The target is Immunity protein 21 of a polymorphic toxin system.

Target sequence: MTHTKQAWLDGTDSGWYVLCPEATAAGWTGEEADVFEGGYAAVHRVAGHGDLLVLGAEPLPVRWLAQERIFVRPVDLDLDDDLRPPVAEALRAGVWEDGPVAELTAGRYLLIDTVGGGAEAIELGEYLTVDLPPGRYRVQSLLITPDRPAPCYLERLVPLA

Starting binder sequence: SWRARLASLSPEELRRLGELREQLGGSPGFRRARRENPRDFRENREPIREAIYQVIFAELSAP

Modelled complex:
């Protein structure tokens, strides 16, 4: 079932993911990202798409934890490993680095590889779906390094008033 | 593997690596090659990643 593949993206070809509105994702060509910069988490405003969260720069697998509003990118994933306990500890006690603010519009978002076309990603099912209320979100980042299973890059979206 | 090496890096080394990754794998030329050859890149994803990280780790290790 294609639903199982949507739980994780398997990495990127160029190192970055983009969180793009579903309504405009088919128009993404990949060329828009040629001017992107910003390391591990950035927000870029792109004509026709609005504010876009960009996650990189490592071509890592990614999962969206919807209840926690966290993207999890493990460095060395064994698919049998349980990443929930170290993420829960990060939520309780982590020291998160504040990043940019993104203004999200109404509707569903897709997380896709920045380098390829959005229509290609949709056709192949190579995306995650992200449902969030519209509004302003602070992106916060944290690298966790548990003894097990593996270090993870975390980016969470924190609603602002 | 490059993933294991990546897991051992300090935060400072990771920031430096991110800059190098953008220069090598994020360049307009590299991105255009991927857009023009999507199947080839998809079929060769891991060897391409390994080649990029070989260069990055050599640069990180240079005196």

All structures and binding outcomes described here are computed predictions, not measurements.

What does p.Arg45Asn/p.Tyr53Glu do to the starting binder? In its helix 4, Arg45 forms a salt bridge with target Asp13, while Tyr53 hydrogen-bonds to target Glu58 and rests on Pro59.

Prediction: The variant scores far below the start, which remains the working design. It cannot be placed reliably on the target. Losing a positive charge and adding a negative one probably suits this acidic surface poorly, though the two effects cannot be separated.

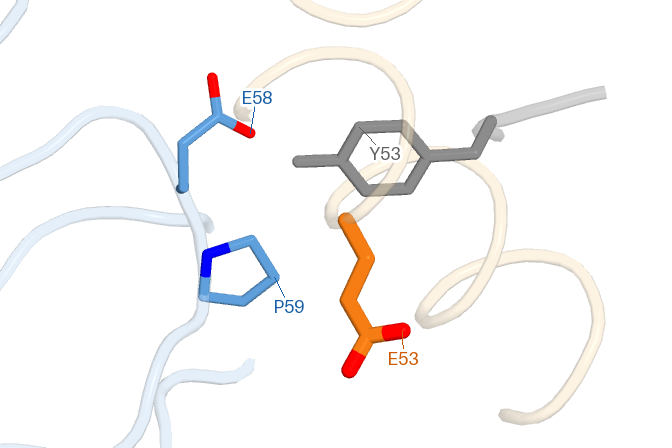
p.Tyr53Glu is overlaid on the earlier pose beside target Glu58 and Pro59, with the old side chain gray, the new one orange and target residues blue. These views use one predicted model apiece and draw its polar contacts as dashes; the text follows the consensus of the predictions, so the two can differ.

How does p.Arg45Met/p.Arg49Ala fare in the same helix? Binder Arg45 pairs with target Asp13, and binder Arg49 hydrogen-bonds to the backbone of target Thr12 and touches Pro59.

Prediction: It scores below the working design, again without a dependable bound structure. Neither new side chain can form salt bridges or comparable hydrogen bonds, which may explain the decline.

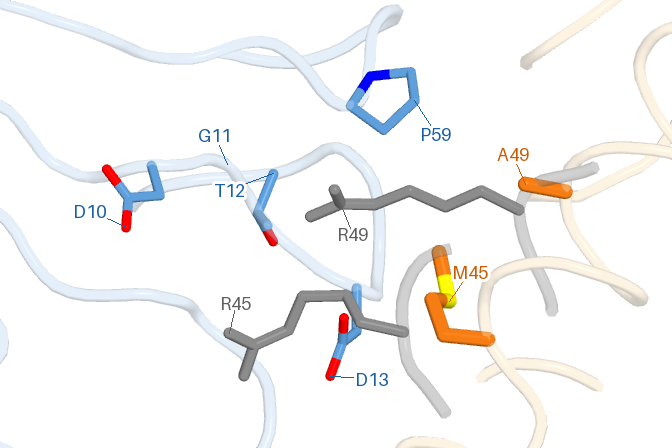
p.Arg45Met/p.Arg49Ala is shown with target Thr12, Asp13 and Pro59.

What follows from p.Leu17Ala/p.Gly18Arg in helix 2? Binder Leu17 lies against target Glu58, while binder Gly18 only grazes target Tyr40, Ala57 and Glu58.

Prediction: This pair scores far above the working design and replaces it. Ala17 hardly reaches the target, but Arg18 packs against target Tyr40, Ala57, Glu58 and Tyr153, with a backbone hydrogen bond to Glu58. Filling this space plausibly outweighs repulsion from nearby target Arg73, although either mutation could contribute.

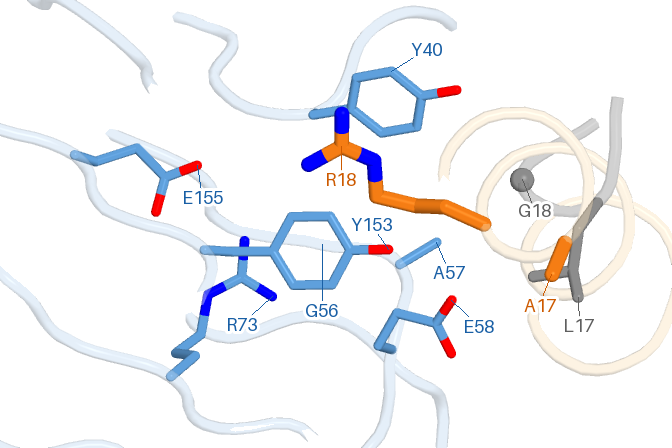
p.Leu17Ala/p.Gly18Arg appears among target Tyr40, Glu58, Arg73 and Tyr153.

What happens with p.Arg3Ala/p.Arg18Ala? Binder Arg3, in helix 1, touches target Asp76, and binder Arg18 covers the patch around target Tyr40, Glu58 and Tyr153.

Prediction: The result scores below the working design. Ala3 makes only faint contact, and Ala18 keeps target Tyr40 and Glu58 but loses Ala57 and Tyr153. Reduced packing at either site is a likely cause.

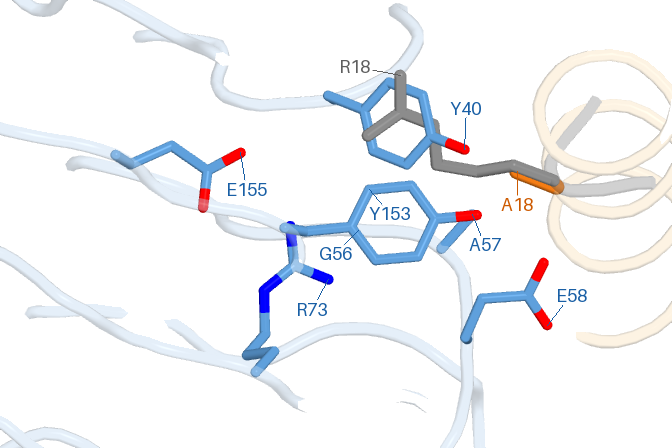
p.Arg18Ala is shown with target Tyr40, Ala57, Glu58 and Tyr153.

What is the effect of p.Arg35Met in helix 3? Binder Arg35 contacts target Gly30, Glu31 and Val115 and forms a salt bridge with Asp34.

Prediction: On its own, it scores far below the working design. Met35 retains target Gly30 and Glu31 but loses Val115 and the bridge, and binder Arg31 loses its hydrogen bond to target Ser14. A long side chain seems insufficient here without the charge.

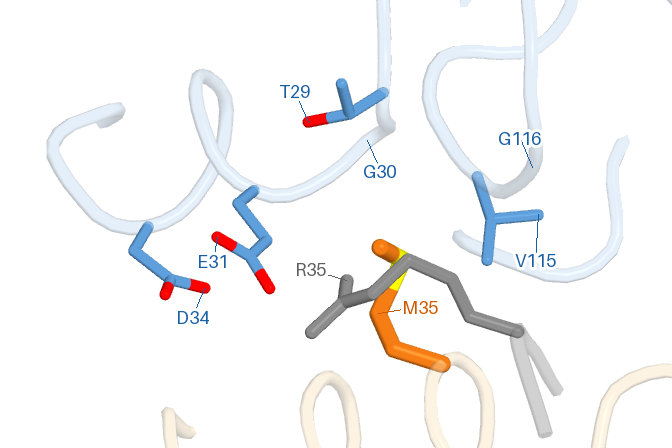
p.Arg35Met is drawn beside target Gly30, Glu31, Asp34 and Val115.

How does p.Arg21Leu compare? In the working design, Arg21 of helix 2 leans on target Pro59.

Prediction: Scoring above the working design, this mutation is carried forward. Leu21 packs against target Ala57 and Glu58. Binder Trp2 gains contact with target Leu60, and binder Arg18 trades its backbone hydrogen bond to target Glu58 for a salt bridge. A nonpolar side chain may fit this stretch of loop more comfortably.

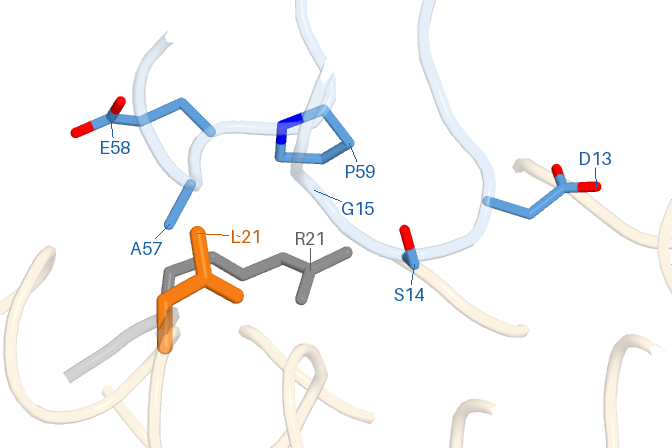
p.Arg21Leu appears with target Ala57, Glu58 and Pro59.

What about p.Arg34Val in helix 3? Binder Arg34 lies against target Asp13 and Val115, forming a salt bridge with the aspartate.

Prediction: Valine scores far below the working design and leaves the binding arrangement uncertain. A short, uncharged side chain presumably cannot replace that pairing.

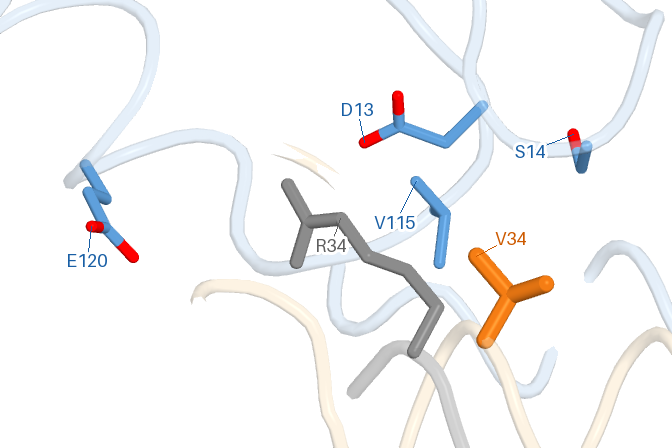
p.Arg34Val is shown with target Asp13, Ser14, Val115 and Glu120.

What does p.Arg34Ser do at that same contact with target Asp13 and Val115?

Prediction: It too scores far below the working design. Ser34 hydrogen-bonds to target Asp13 and still touches Val115, but the salt bridge is gone. Together, the two rounds suggest that this position needs arginine's charge and reach, beyond simple polarity.

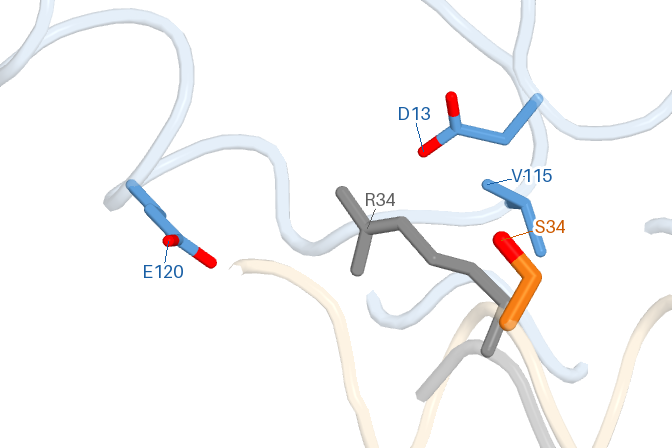
p.Arg34Ser is drawn with target Asp13, Val115 and Glu120.

Where does p.Trp2Tyr/p.Arg18Pro land? Binder Trp2, in helix 1, rests on target Pro59 and Leu60. Binder Arg18 contacts target Tyr40 and Tyr153 and pairs with Glu58.

Prediction: The combination scores below the working design. Tyr2 has no lasting target contact, while Pro18 keeps the packing partners but not the salt bridge. Either loss could matter, and proline may also strain helix 2.

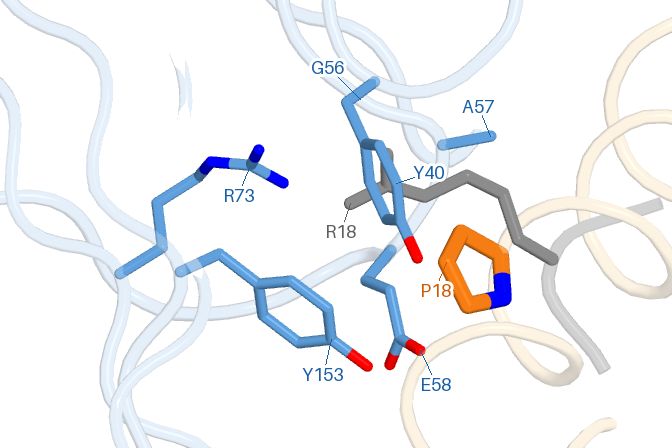
p.Arg18Pro appears beside target Tyr40, Glu58 and Tyr153.

What comes of p.Leu9Ala/p.Arg18Gln? Leu9 sits in a binder loop without a regular target partner, while binder Arg18 bridges to target Glu58 and touches Tyr40 and Tyr153.

Prediction: This round scores far below the working design. Ala9 likewise has no regular partner, and Gln18 contacts target Tyr40, Ala57 and Tyr153 but loses Glu58. The missing bridge may contribute, but other variants lose it at less cost, so the contacts do not explain the size of the drop.

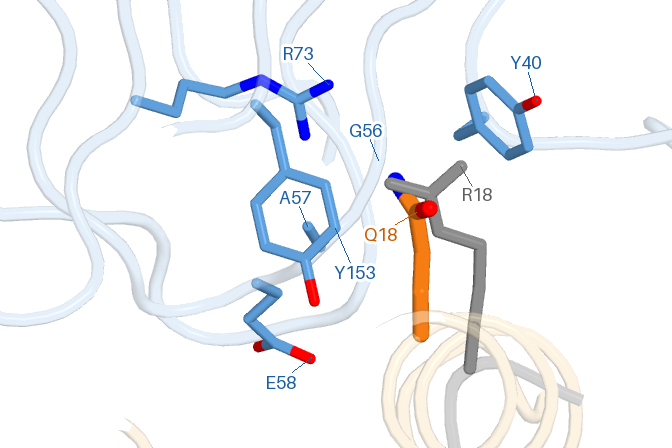
p.Arg18Gln is shown with target Tyr40, Ala57, Glu58 and Tyr153.

How does the binder respond to p.Arg18Gly/p.Glu22Gln in helix 2? Its Arg18 engages target Tyr40, Glu58 and Tyr153, and its Glu22 lies against target Trp16.

Prediction: The variant scores below the working design. Gly18 offers only a backbone hydrogen bond to target Glu58. Gln22 adds a hydrogen bond to target Trp16 and contact with Ala57, apparently too little to offset the missing arginine side chain.

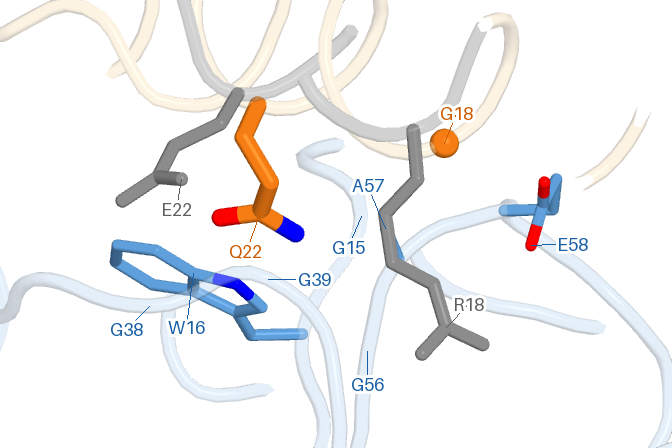
p.Arg18Gly/p.Glu22Gln is drawn near target Trp16, Ala57 and Glu58.

What does p.Phe41Leu change? Binder Phe41, in helix 4, only brushes target Asp13.

Prediction: Leucine scores far below the working design. Leu41 makes fuller contact with target Asp13, while binder Arg31 loses target Val115. These shifts do not clearly explain the result; the aromatic ring might help support the binder's own fold.

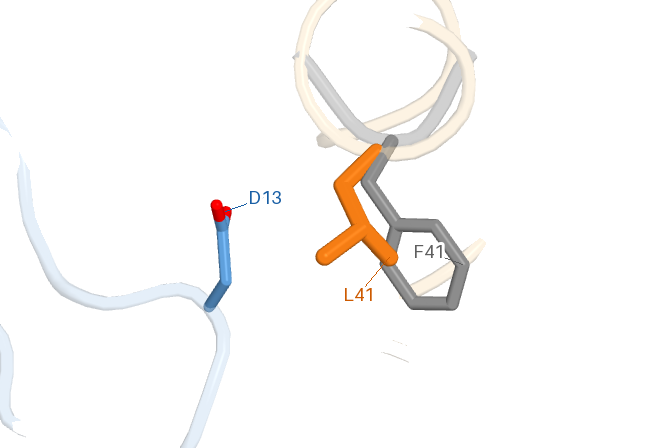
p.Phe41Leu is shown beside target Asp13.

How does p.Ala4Asn/p.Gly26Gln perform? Binder Ala4, in helix 1, skims target Asp76, and binder Gly26, in helix 2, lightly touches target Ser14 and Trp16.

Prediction: Together they score far below the working design. Asn4 remains peripheral and Gln26 settles against target Trp16, but binder Arg31 loses its hydrogen bonds to target Gly30 and Thr114. Added bulk at position 26 may displace helix 3, though that mutation is not tested alone.

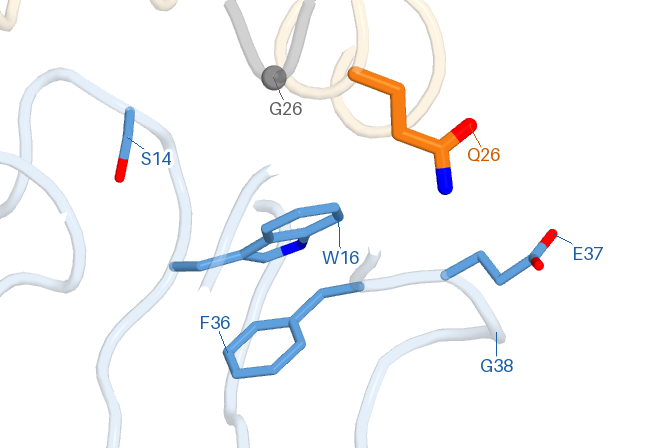
p.Gly26Gln appears with target Ser14, Trp16 and Glu37.

What results from p.Ala4His/p.Leu21Met? Binder Ala4 just reaches target Asp76, and binder Leu21 sits against target Ala57 and Glu58.

Prediction: The pair scores above the working design, and both mutations are kept. His4 stays marginal, while Met21 extends its packing to target Pro59. Binder Leu14 and Arg15 also gain contacts, although Arg18 loses its salt bridge. Methionine's flexible reach is a plausible reason, but a contribution from histidine cannot be excluded.

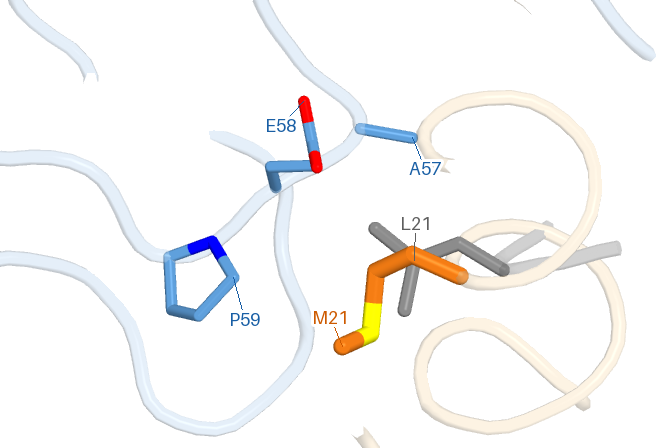
p.Leu21Met is drawn with target Ala57, Glu58 and Pro59.

What happens with p.Arg45Tyr in helix 4? Binder Arg45 now forms salt bridges with both target Asp13 and Glu126.

Prediction: Tyrosine scores far below the working design. Tyr45 merely grazes target Asp10, Thr12, Asp13 and Pro59, and both bridges disappear. This single mutation suggests that positive charge matters here, consistent with the earlier pairs containing asparagine or methionine.

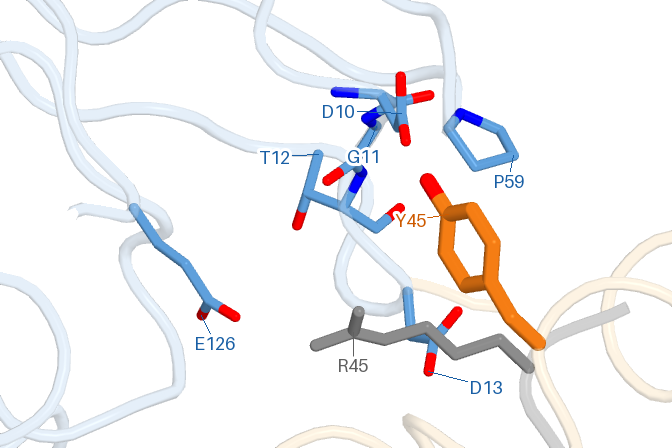
p.Arg45Tyr is shown among target Thr12, Asp13, Pro59 and Glu126.

How does p.Arg18Phe/p.Glu22Pro compare? Binder Arg18 spans target Tyr40, Gly56, Ala57, Glu58 and Tyr153. Binder Glu22 touches target Trp16 and Ala57 and hydrogen-bonds to Tyr40 and the Gly38 backbone.

Prediction: It scores below the working design. Phe18 still packs broadly, against target Tyr40, Glu58, Leu60 and Tyr153, but Pro22 makes neither hydrogen bond. Lost polar interactions and a proline within helix 2 could both be responsible.

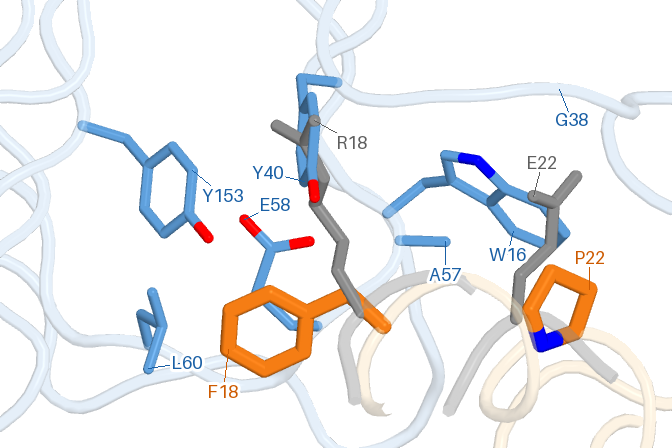
p.Arg18Phe/p.Glu22Pro appears with target Trp16, Gly38, Tyr40 and Tyr153.

What does p.Arg18Pro/p.Ile48Tyr bring? Binder Arg18 covers target Tyr40, Tyr153 and Gly56 through Glu58, whereas binder Ile48, in helix 4, has no persistent target contact.

Prediction: This variant scores below the working design. Tyr48 finds no stable partner, Pro18 gives up target Gly56 and Ala57, and binder Glu22 loses target Tyr40 and Ala57. Proline may unsettle helix 2, though an indirect effect of tyrosine remains possible.

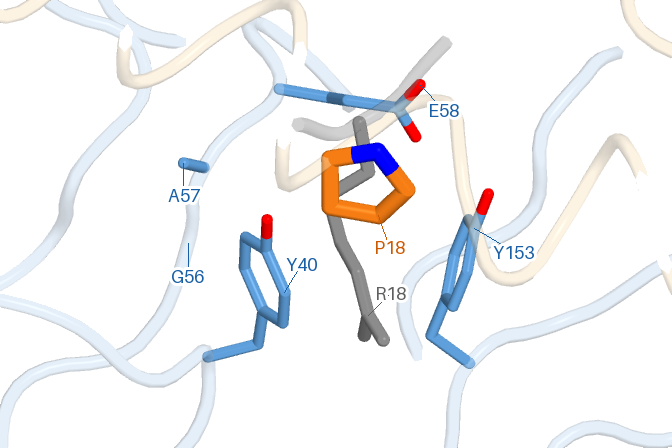
p.Arg18Pro is drawn beside target Tyr40, Gly56, Ala57, Glu58 and Tyr153.

Where does p.Glu19Ile/p.Met21Phe stand? In helix 2, binder Glu19 rests on target Tyr40, and binder Met21 on target Ala57, Glu58 and Pro59.

Prediction: It scores about level with the working design, which stays unchanged. Ile19 makes a backbone hydrogen bond to target Tyr40, and Phe21 contacts target Gly15, Glu58 and Pro59, while binder Glu22 loses its hold on Tyr40. Gains and losses may roughly cancel.

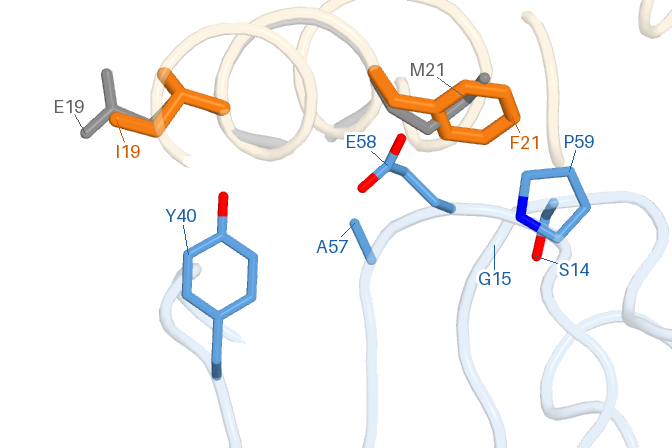
p.Glu19Ile/p.Met21Phe is shown with target Gly15, Tyr40, Glu58 and Pro59.

What is the effect of p.Arg3His/p.Pro11Asp? Binder Arg3 lies against target Asp76, and binder Pro11, in helix 2, faintly contacts target Leu143 and Thr145.

Prediction: The pair scores far below the working design. His3 keeps target Asp76 and hydrogen-bonds to the Val75 backbone, Asp11 meets target Leu143, and binder Glu22 loses its hydrogen bonds to target Gly38 and Tyr40. That loss may matter, as may placing a carboxylate against leucine or making the binder less positive toward an acidic target.

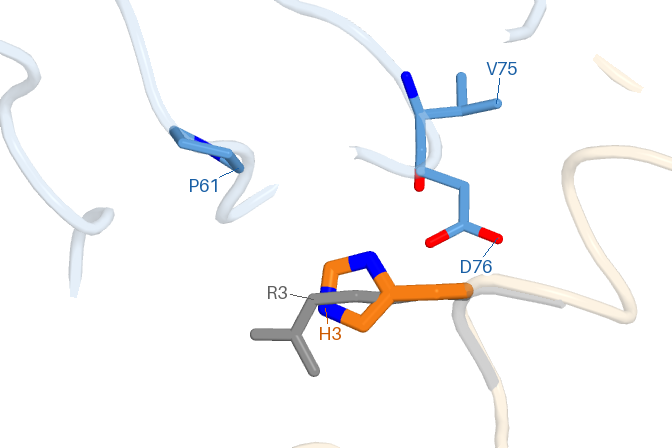
p.Arg3His appears beside target Pro61, Val75 and Asp76.

The best design overall carries p.Ala4His/p.Leu17Ala/p.Gly18Arg/p.Arg21Met and scores far above the start in predicted binding.

Final binder sequence: SWRHRLASLSPEELRRARELMEQLGGSPGFRRARRENPRDFRENREPIREAIYQVIFAELSAP

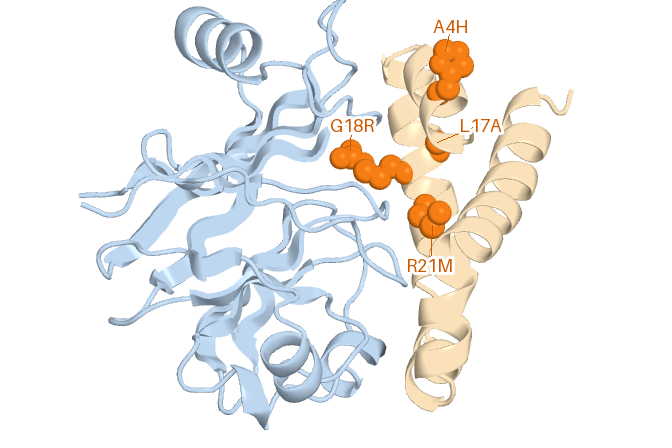
The whole final complex shows the target in pale blue and the binder in pale orange, with side chains that differ from the start as orange spheres.

What does this target want from a binder?

The predictions favor arginines along helices 3 and 4, facing target Asp13, Asp34, Glu120 and Glu126. Single mutations support binder Arg34, Arg35 and Arg45 most directly, while Arg31, Arg42, Arg49 and Tyr53 add modelled polar contacts. In helix 2, the predictions favor arginine at 18, against target Tyr40, Glu58 and Tyr153, though all evidence there comes from paired mutations. They also favor a nonpolar residue such as methionine or leucine at 21, beside target Ala57 through Pro59. Binder Glu22 supplies hydrogen bonds nearby, and Phe41 is preferred over leucine despite its slight target contact.

The predictions weigh against neutralizing the salt-bridging arginines and, less conclusively, against proline at binder positions 18 or 22, bulk at 26, and acidic residues at 11 or 53.